Mutations in a minibinder against molybdopterin-guanine dinucleotide biosynthesis protein A

The target is molybdopterin-guanine dinucleotide biosynthesis protein A from Paenibacillus.

Target sequence: MLSGVILAGGEKGVARSLRLVGGEAFIECQIREMQKVCQEIIVVTNEPRRLLPVVPRSIRILTDYYPGFGVLSGMHAAFALSKYDDLWVIGSHAPYVYSSSSILRLSETKQRQSVQAVLPVMEEKPEALGGVYSRSCLDVITELIRQEESGVIELLQRISWIGIKLTDWRIWDSYVPTNPNPCTN

Starting binder sequence: MSEPPDLSGVPPRTIAGFLELAIRLLRESGGDAEEARRRYEASIADVSEEDKAIGRRLFDFILDQWNR

Every structure and outcome here is a computed prediction, and none comes from a measurement.

The first candidate puts I15E into the starting design, which serves as the reference. Predicted affinity is lower, and the mutation is dropped. I15, in the binder's first helix, lies against target Y65, whereas the glutamate version cannot be placed reliably on the target. A charged carboxylate is probably a poor substitute for a hydrocarbon beside this aromatic ring.

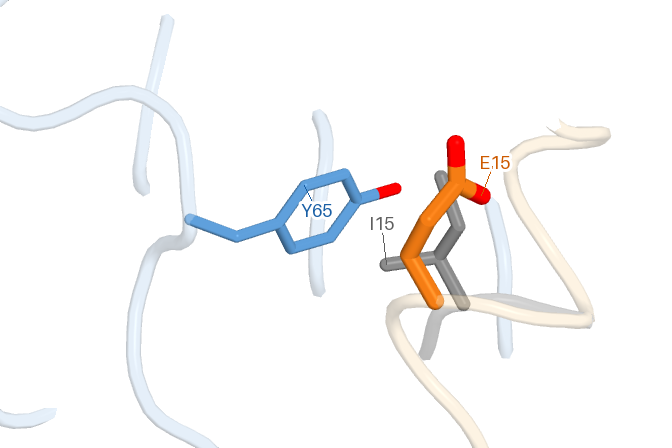
I15E beside target Y65, with the old side chain in gray, the new one in orange and the target in blue. Dashes in these pictures mark polar contacts in a single prediction; the text goes by what most predictions agree on, which may be fewer bonds.

Next come F61Y and Q65R, both in the third helix. The pair is predicted to be beneficial and becomes the reference. Binder F61 grazes target T63 and Y65, while Y61 grazes D64, and position 65 trades a glancing contact with target T63 for one with N46. Binder I23 also gains packing against target P48. These light contacts do little to explain the gain, and neither mutation can be credited alone.

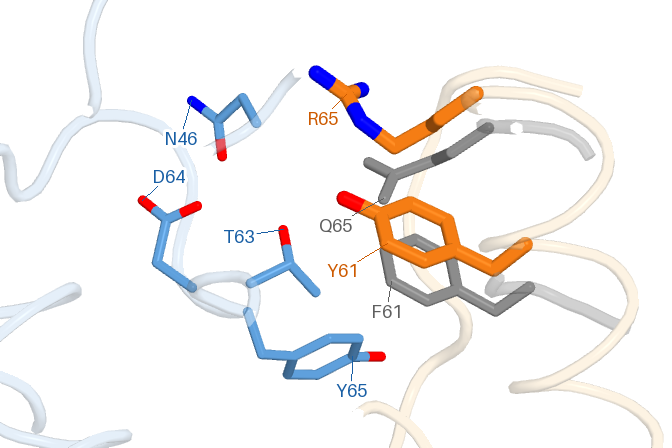
F61Y and Q65R with target N46, T63, D64 and Y65.

With A16L in the first helix and R65A in the third, the modelled interaction gets much weaker, so neither is kept. In the reference, binder A16 rests on target L81 and binder R65 just reaches target N46. The candidate has no dependable binding pose. Leucine may fit poorly near L81, or the arginine may matter more than its contact suggests, but the two effects cannot be separated.

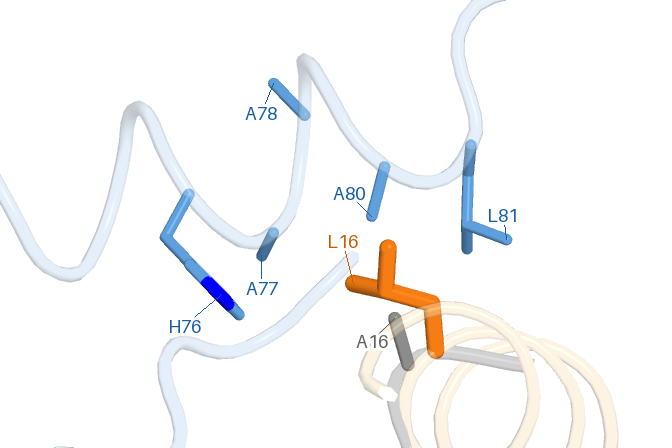
A16L, overlaid on the reference pose, with target H76, A77, A78, A80 and L81.

R13L, in the first helix, is expected to hurt, and arginine stays. Binder R13 hydrogen-bonds to the backbone of target A80 and leans on L81. Leucine keeps the L81 contact, but its side chain cannot donate a hydrogen bond. That is the visible difference, though the contacts alone do not establish it as the cause.

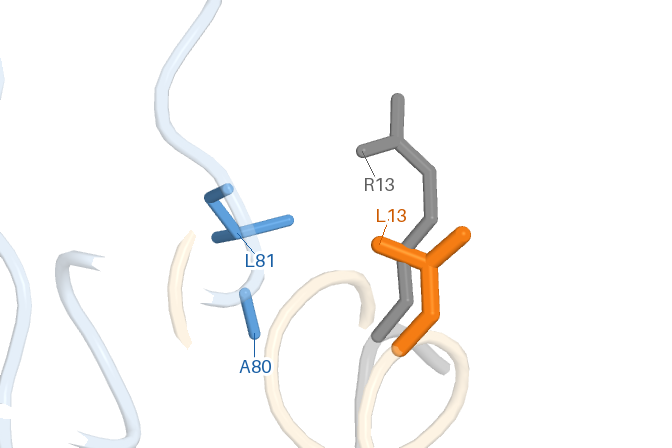
R13L next to target A80 and L81.

Shortening an acidic side chain in the first helix, E20D, is predicted to be neutral and is not carried forward. Binder E20 forms a salt bridge with target R60 and lies against L62 and L81. Aspartate retains the bridge and the L81 contact. Elsewhere, gains such as a hydrogen bond from binder Y61 to the target D64 backbone accompany losses such as the packing of binder I23 on target P48. With the charge pair intact, either length seems acceptable.

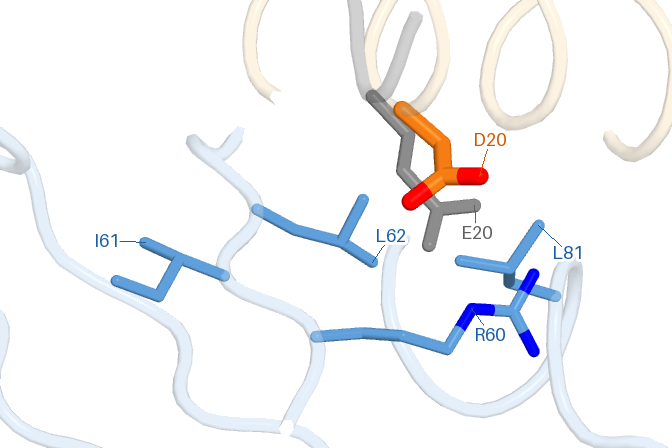
E20D among target R60, I61, L62 and L81.

For L19H, also in the first helix, predicted affinity is much lower, and the reference stands. Binder L19 covers target T63 and Y65. Histidine instead meets L62 and T63 and hydrogen-bonds to the T63 backbone. The third helix gains contacts, including a salt bridge from binder R65 to target D64, but binder P4 and P5 lose target Y65 and binder P12 loses target H76. The new polar bonds apparently cannot make up for the lost hold around Y65.

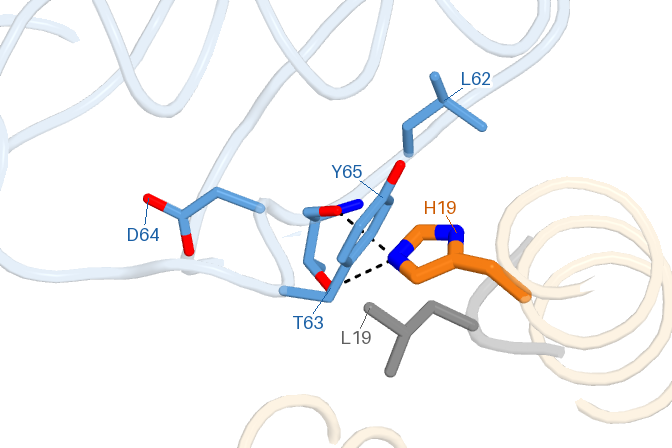
L19H with target L62, T63, D64 and Y65.

E20F is predicted to be strongly deleterious and is discarded. It removes the binder carboxylate that pairs with target R60, and no trustworthy pose emerges. Although target L62 and L81 offer hydrophobic surface, the tolerance of aspartate suggests that this spot calls for a negative charge, a side chain smaller than a ring, or both.

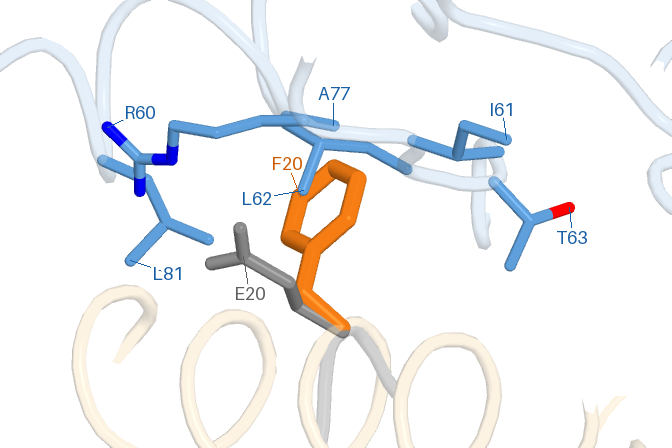
E20F, overlaid on the reference pose, near target R60, L62, A77 and L81.

With A16Y the modelled interaction gets stronger, and this candidate becomes the reference. Binder A16 reaches only target L81. Tyrosine spreads across target D64, Y65, H76, A77, A80 and L81 and hydrogen-bonds to H76, while binder R65 gains a hydrogen bond to the target N46 backbone. The ring seems to fill the space between a target loop and helix, with a polar partner for its hydroxyl. Simple lack of room is therefore an unlikely explanation for the earlier candidate containing A16L.

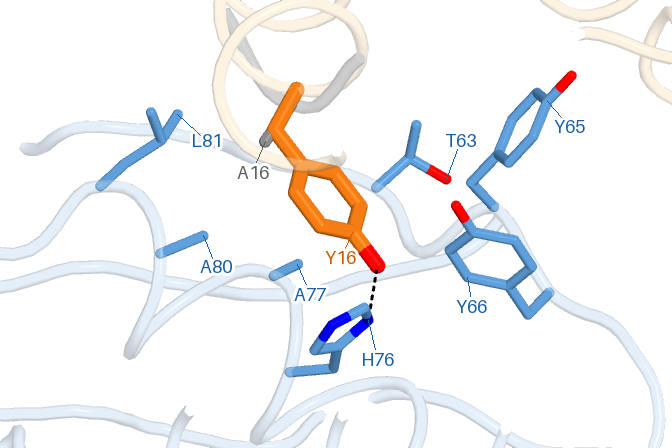
A16Y with target T63, Y65, Y66, H76, A77, A80 and L81.

E3P, in the binder's N-terminal loop, leaves predicted affinity about the same and is not adopted. Neither glutamate nor proline makes a lasting contact with the target, which may be why removing the charge and stiffening the backbone matter little.

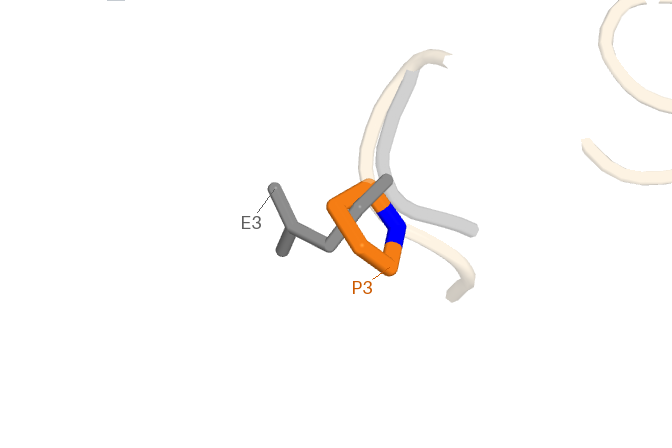
E3P, with no target residue close enough to draw.

At the tip of the same loop, M1N is predicted to be neutral, so methionine remains. Neither the hydrophobic side chain nor its polar replacement engages the target consistently.

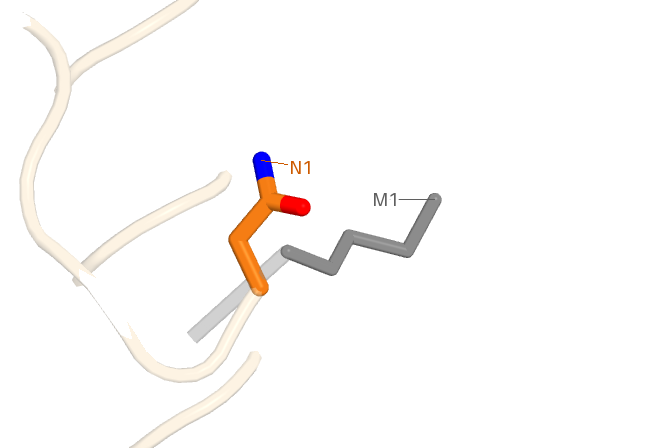
M1N, with no target residue in range.

The next candidate combines E20D with W66A in the third helix. It is expected to hurt badly and is set aside. Binder D20 keeps the glutamate's contacts with target R60, L62 and L81. Binder W66 lies across target P48, R49 and L52, and alanine loses that packing, retaining only the backbone hydrogen bond to R49. Binder L19 also leaves target T63, while binder R27 gains a bond to the target I59 backbone. Since E20D alone is neutral on an earlier reference, the missing indole ring is the likelier cause, though W66A is not tested alone.

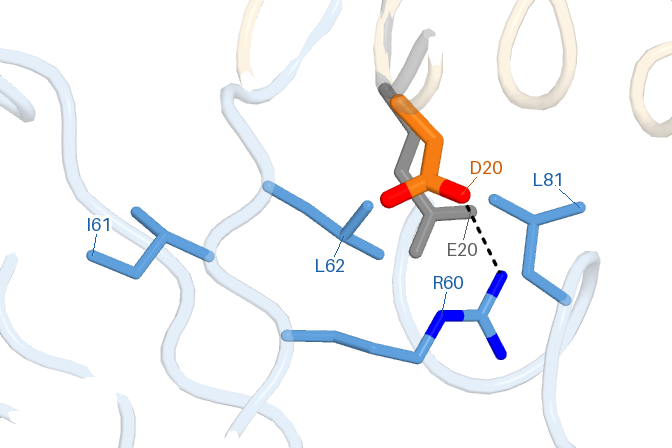
E20D shown with target R60, I61, L62 and L81.

When P12I and G17S enter the first helix together, predicted affinity is far lower, and both are dropped. In the reference, binder P12 sits on target H76 and binder G17 skims target L81. The candidate docks differently, with I12 against target Y66, F69, I145 and E148 and S17 just reaching R146. This pair alone cannot show which mutation drives the move.

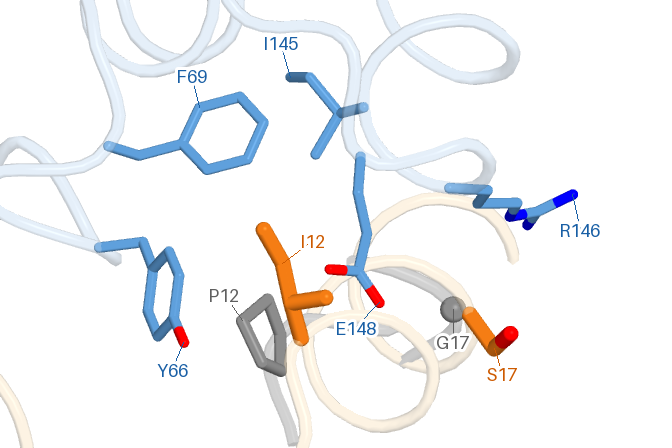
P12I and G17S with target Y66, F69, I145, R146 and E148, the reference overlaid on the candidate's pose.

Pairing P12I with R13K makes the modelled interaction much weaker, and the reference is unchanged. The pose shifts again, taking binder position 12 from target H76 to Y66, F69, I145 and E148. Binder K13 rests against target R146 in place of the arginine's bond to the A80 backbone. The shared mutation, P12I, is the natural suspect.

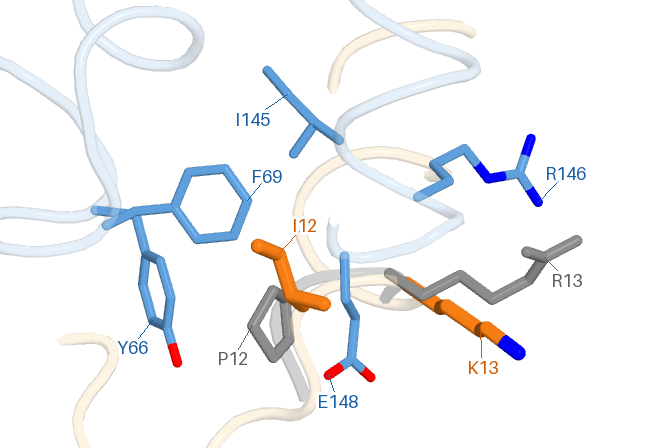
P12I and R13K with target Y66, F69, I145, R146 and E148, the reference overlaid on the candidate's pose.

I62A, in the third helix, is predicted to be strongly deleterious and is rejected. Binder I62 only brushes target T63, yet with alanine the binder finds no reliable placement. So light a contact does not explain the loss. The isoleucine may help hold the binder's own helices in position.

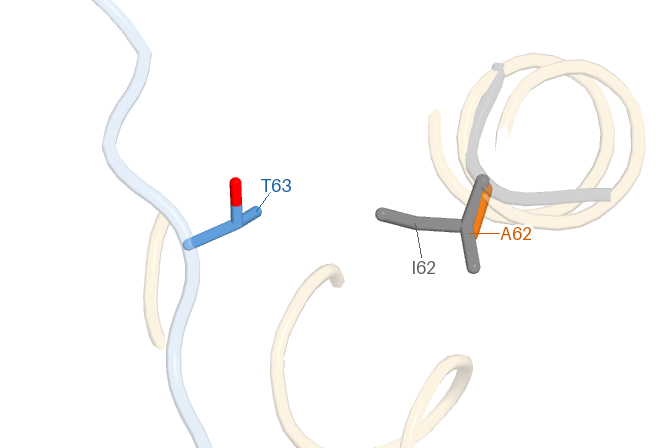
I62A, overlaid on the reference pose, beside target T63.

P12I by itself gives a far lower predicted affinity, so proline stays. Binder position 12 again leaves target H76 for Y66, F69, I145 and E148, showing that this mutation is enough to change the pose. The compact proline may suit H76 and set the start of the first helix, whereas isoleucine may favor a competing hydrophobic patch.

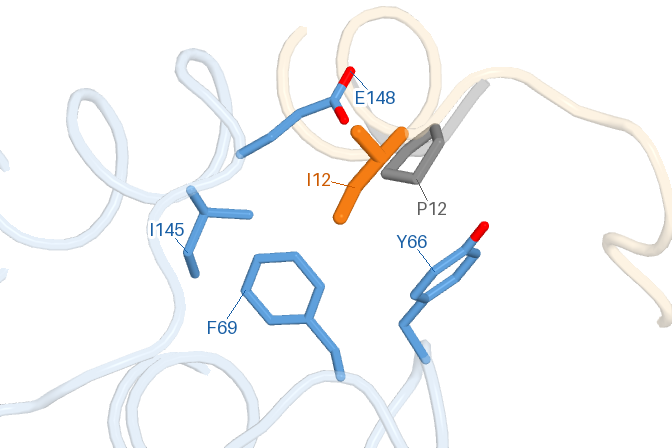
P12I with target Y66, F69, I145 and E148, the reference overlaid on the candidate's pose.

V47A is expected neither to help nor to hurt, and it is not kept. This binder loop position has no persistent target contact with either side chain, so trimming it removes nothing evident from the interface.

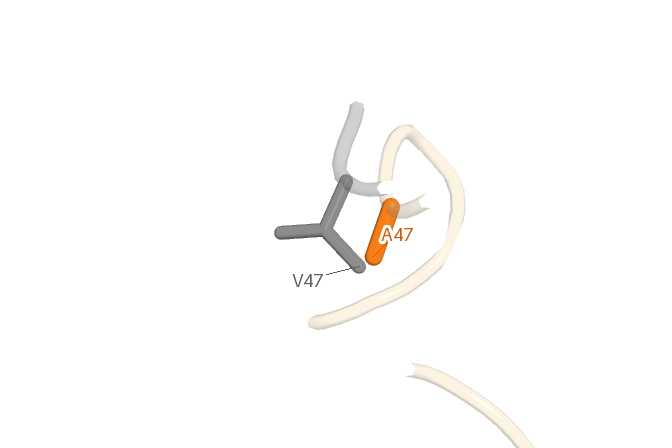
V47A, with no target residue near enough to show.

With R13W and R65I together, the modelled interaction is about as strong as before, and both arginines remain in the reference. Their hydrogen bonds to the backbones of target A80 and N46 give way to faint contacts: binder W13 with target A80 and L81, and binder I65 with target N46, P48 and T63. Neither bond appears essential, although opposing effects could cancel. The contacts do not explain why this pair is tolerated when R13L, on an earlier reference, is not.

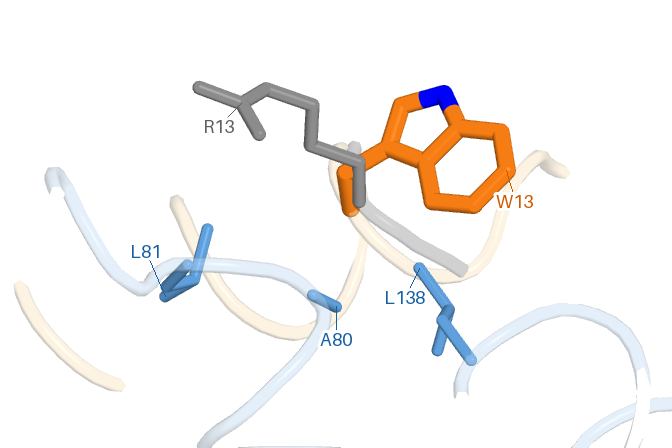
R13W near target A80, L81 and L138.

R27S, in the first helix, is predicted to be neutral and is not adopted. Binder R27 lies against target L52 and R57 and hydrogen-bonds to the backbones of V55 and P56. Serine keeps only L52, and binder E20 loses its contact with target L81. Removing a positive charge from beside target R57 may offset these losses.

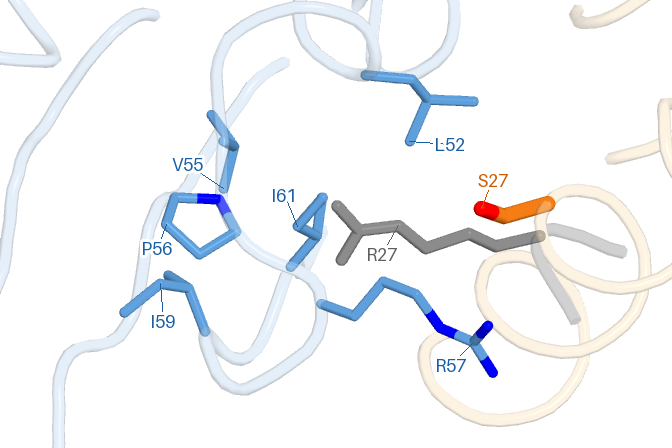
R27S with target L52, V55, P56, R57, I59 and I61.

The best design overall carries A16Y, F61Y and Q65R. Its predicted affinity is far higher than that of the start, and its interface is modelled with confidence.

Final binder sequence: MSEPPDLSGVPPRTIYGFLELAIRLLRESGGDAEEARRRYEASIADVSEEDKAIGRRLFDYILDRWNR

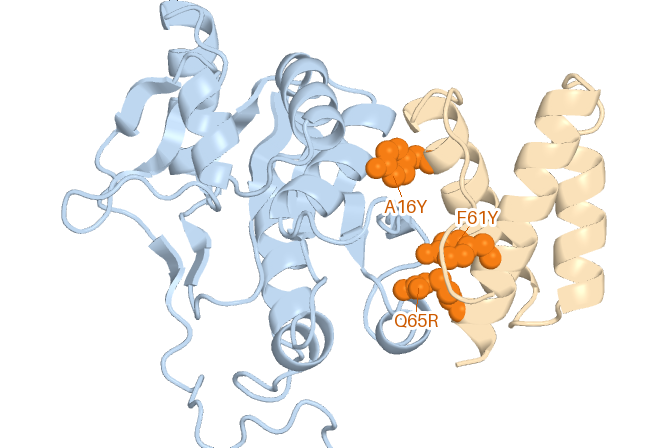
The whole final complex, with the target in pale blue, the binder in pale orange and the side chains that differ from the start as orange spheres.

The predictions favor a binder whose first helix covers the target from R60 to Y65 and along the helix from H76 to L81. The clearest single gain is tyrosine at binder position 16, which spans both regions and hydrogen-bonds to target H76. Around it they favor proline at 12, hydrophobic side chains at 15 and 19 against target Y65, and an acid of either length at 20 facing target R60. In the third helix, tryptophan at 66 appears to supply important packing on target P48, R49 and L52, and isoleucine at 62 is worth keeping despite its light contact. Binder Y61 and R65 are supported only as a pair.

The changes to avoid are glutamate at binder position 15, histidine at 19, phenylalanine at 20, isoleucine at 12, leucine at 13, and alanine at 62 or, probably, 66. Positions 1, 3, 27 and 47 tolerate the mutations tried without a predicted gain. Extra hydrogen bonds are not expected to help when they come at the cost of packing around target Y65.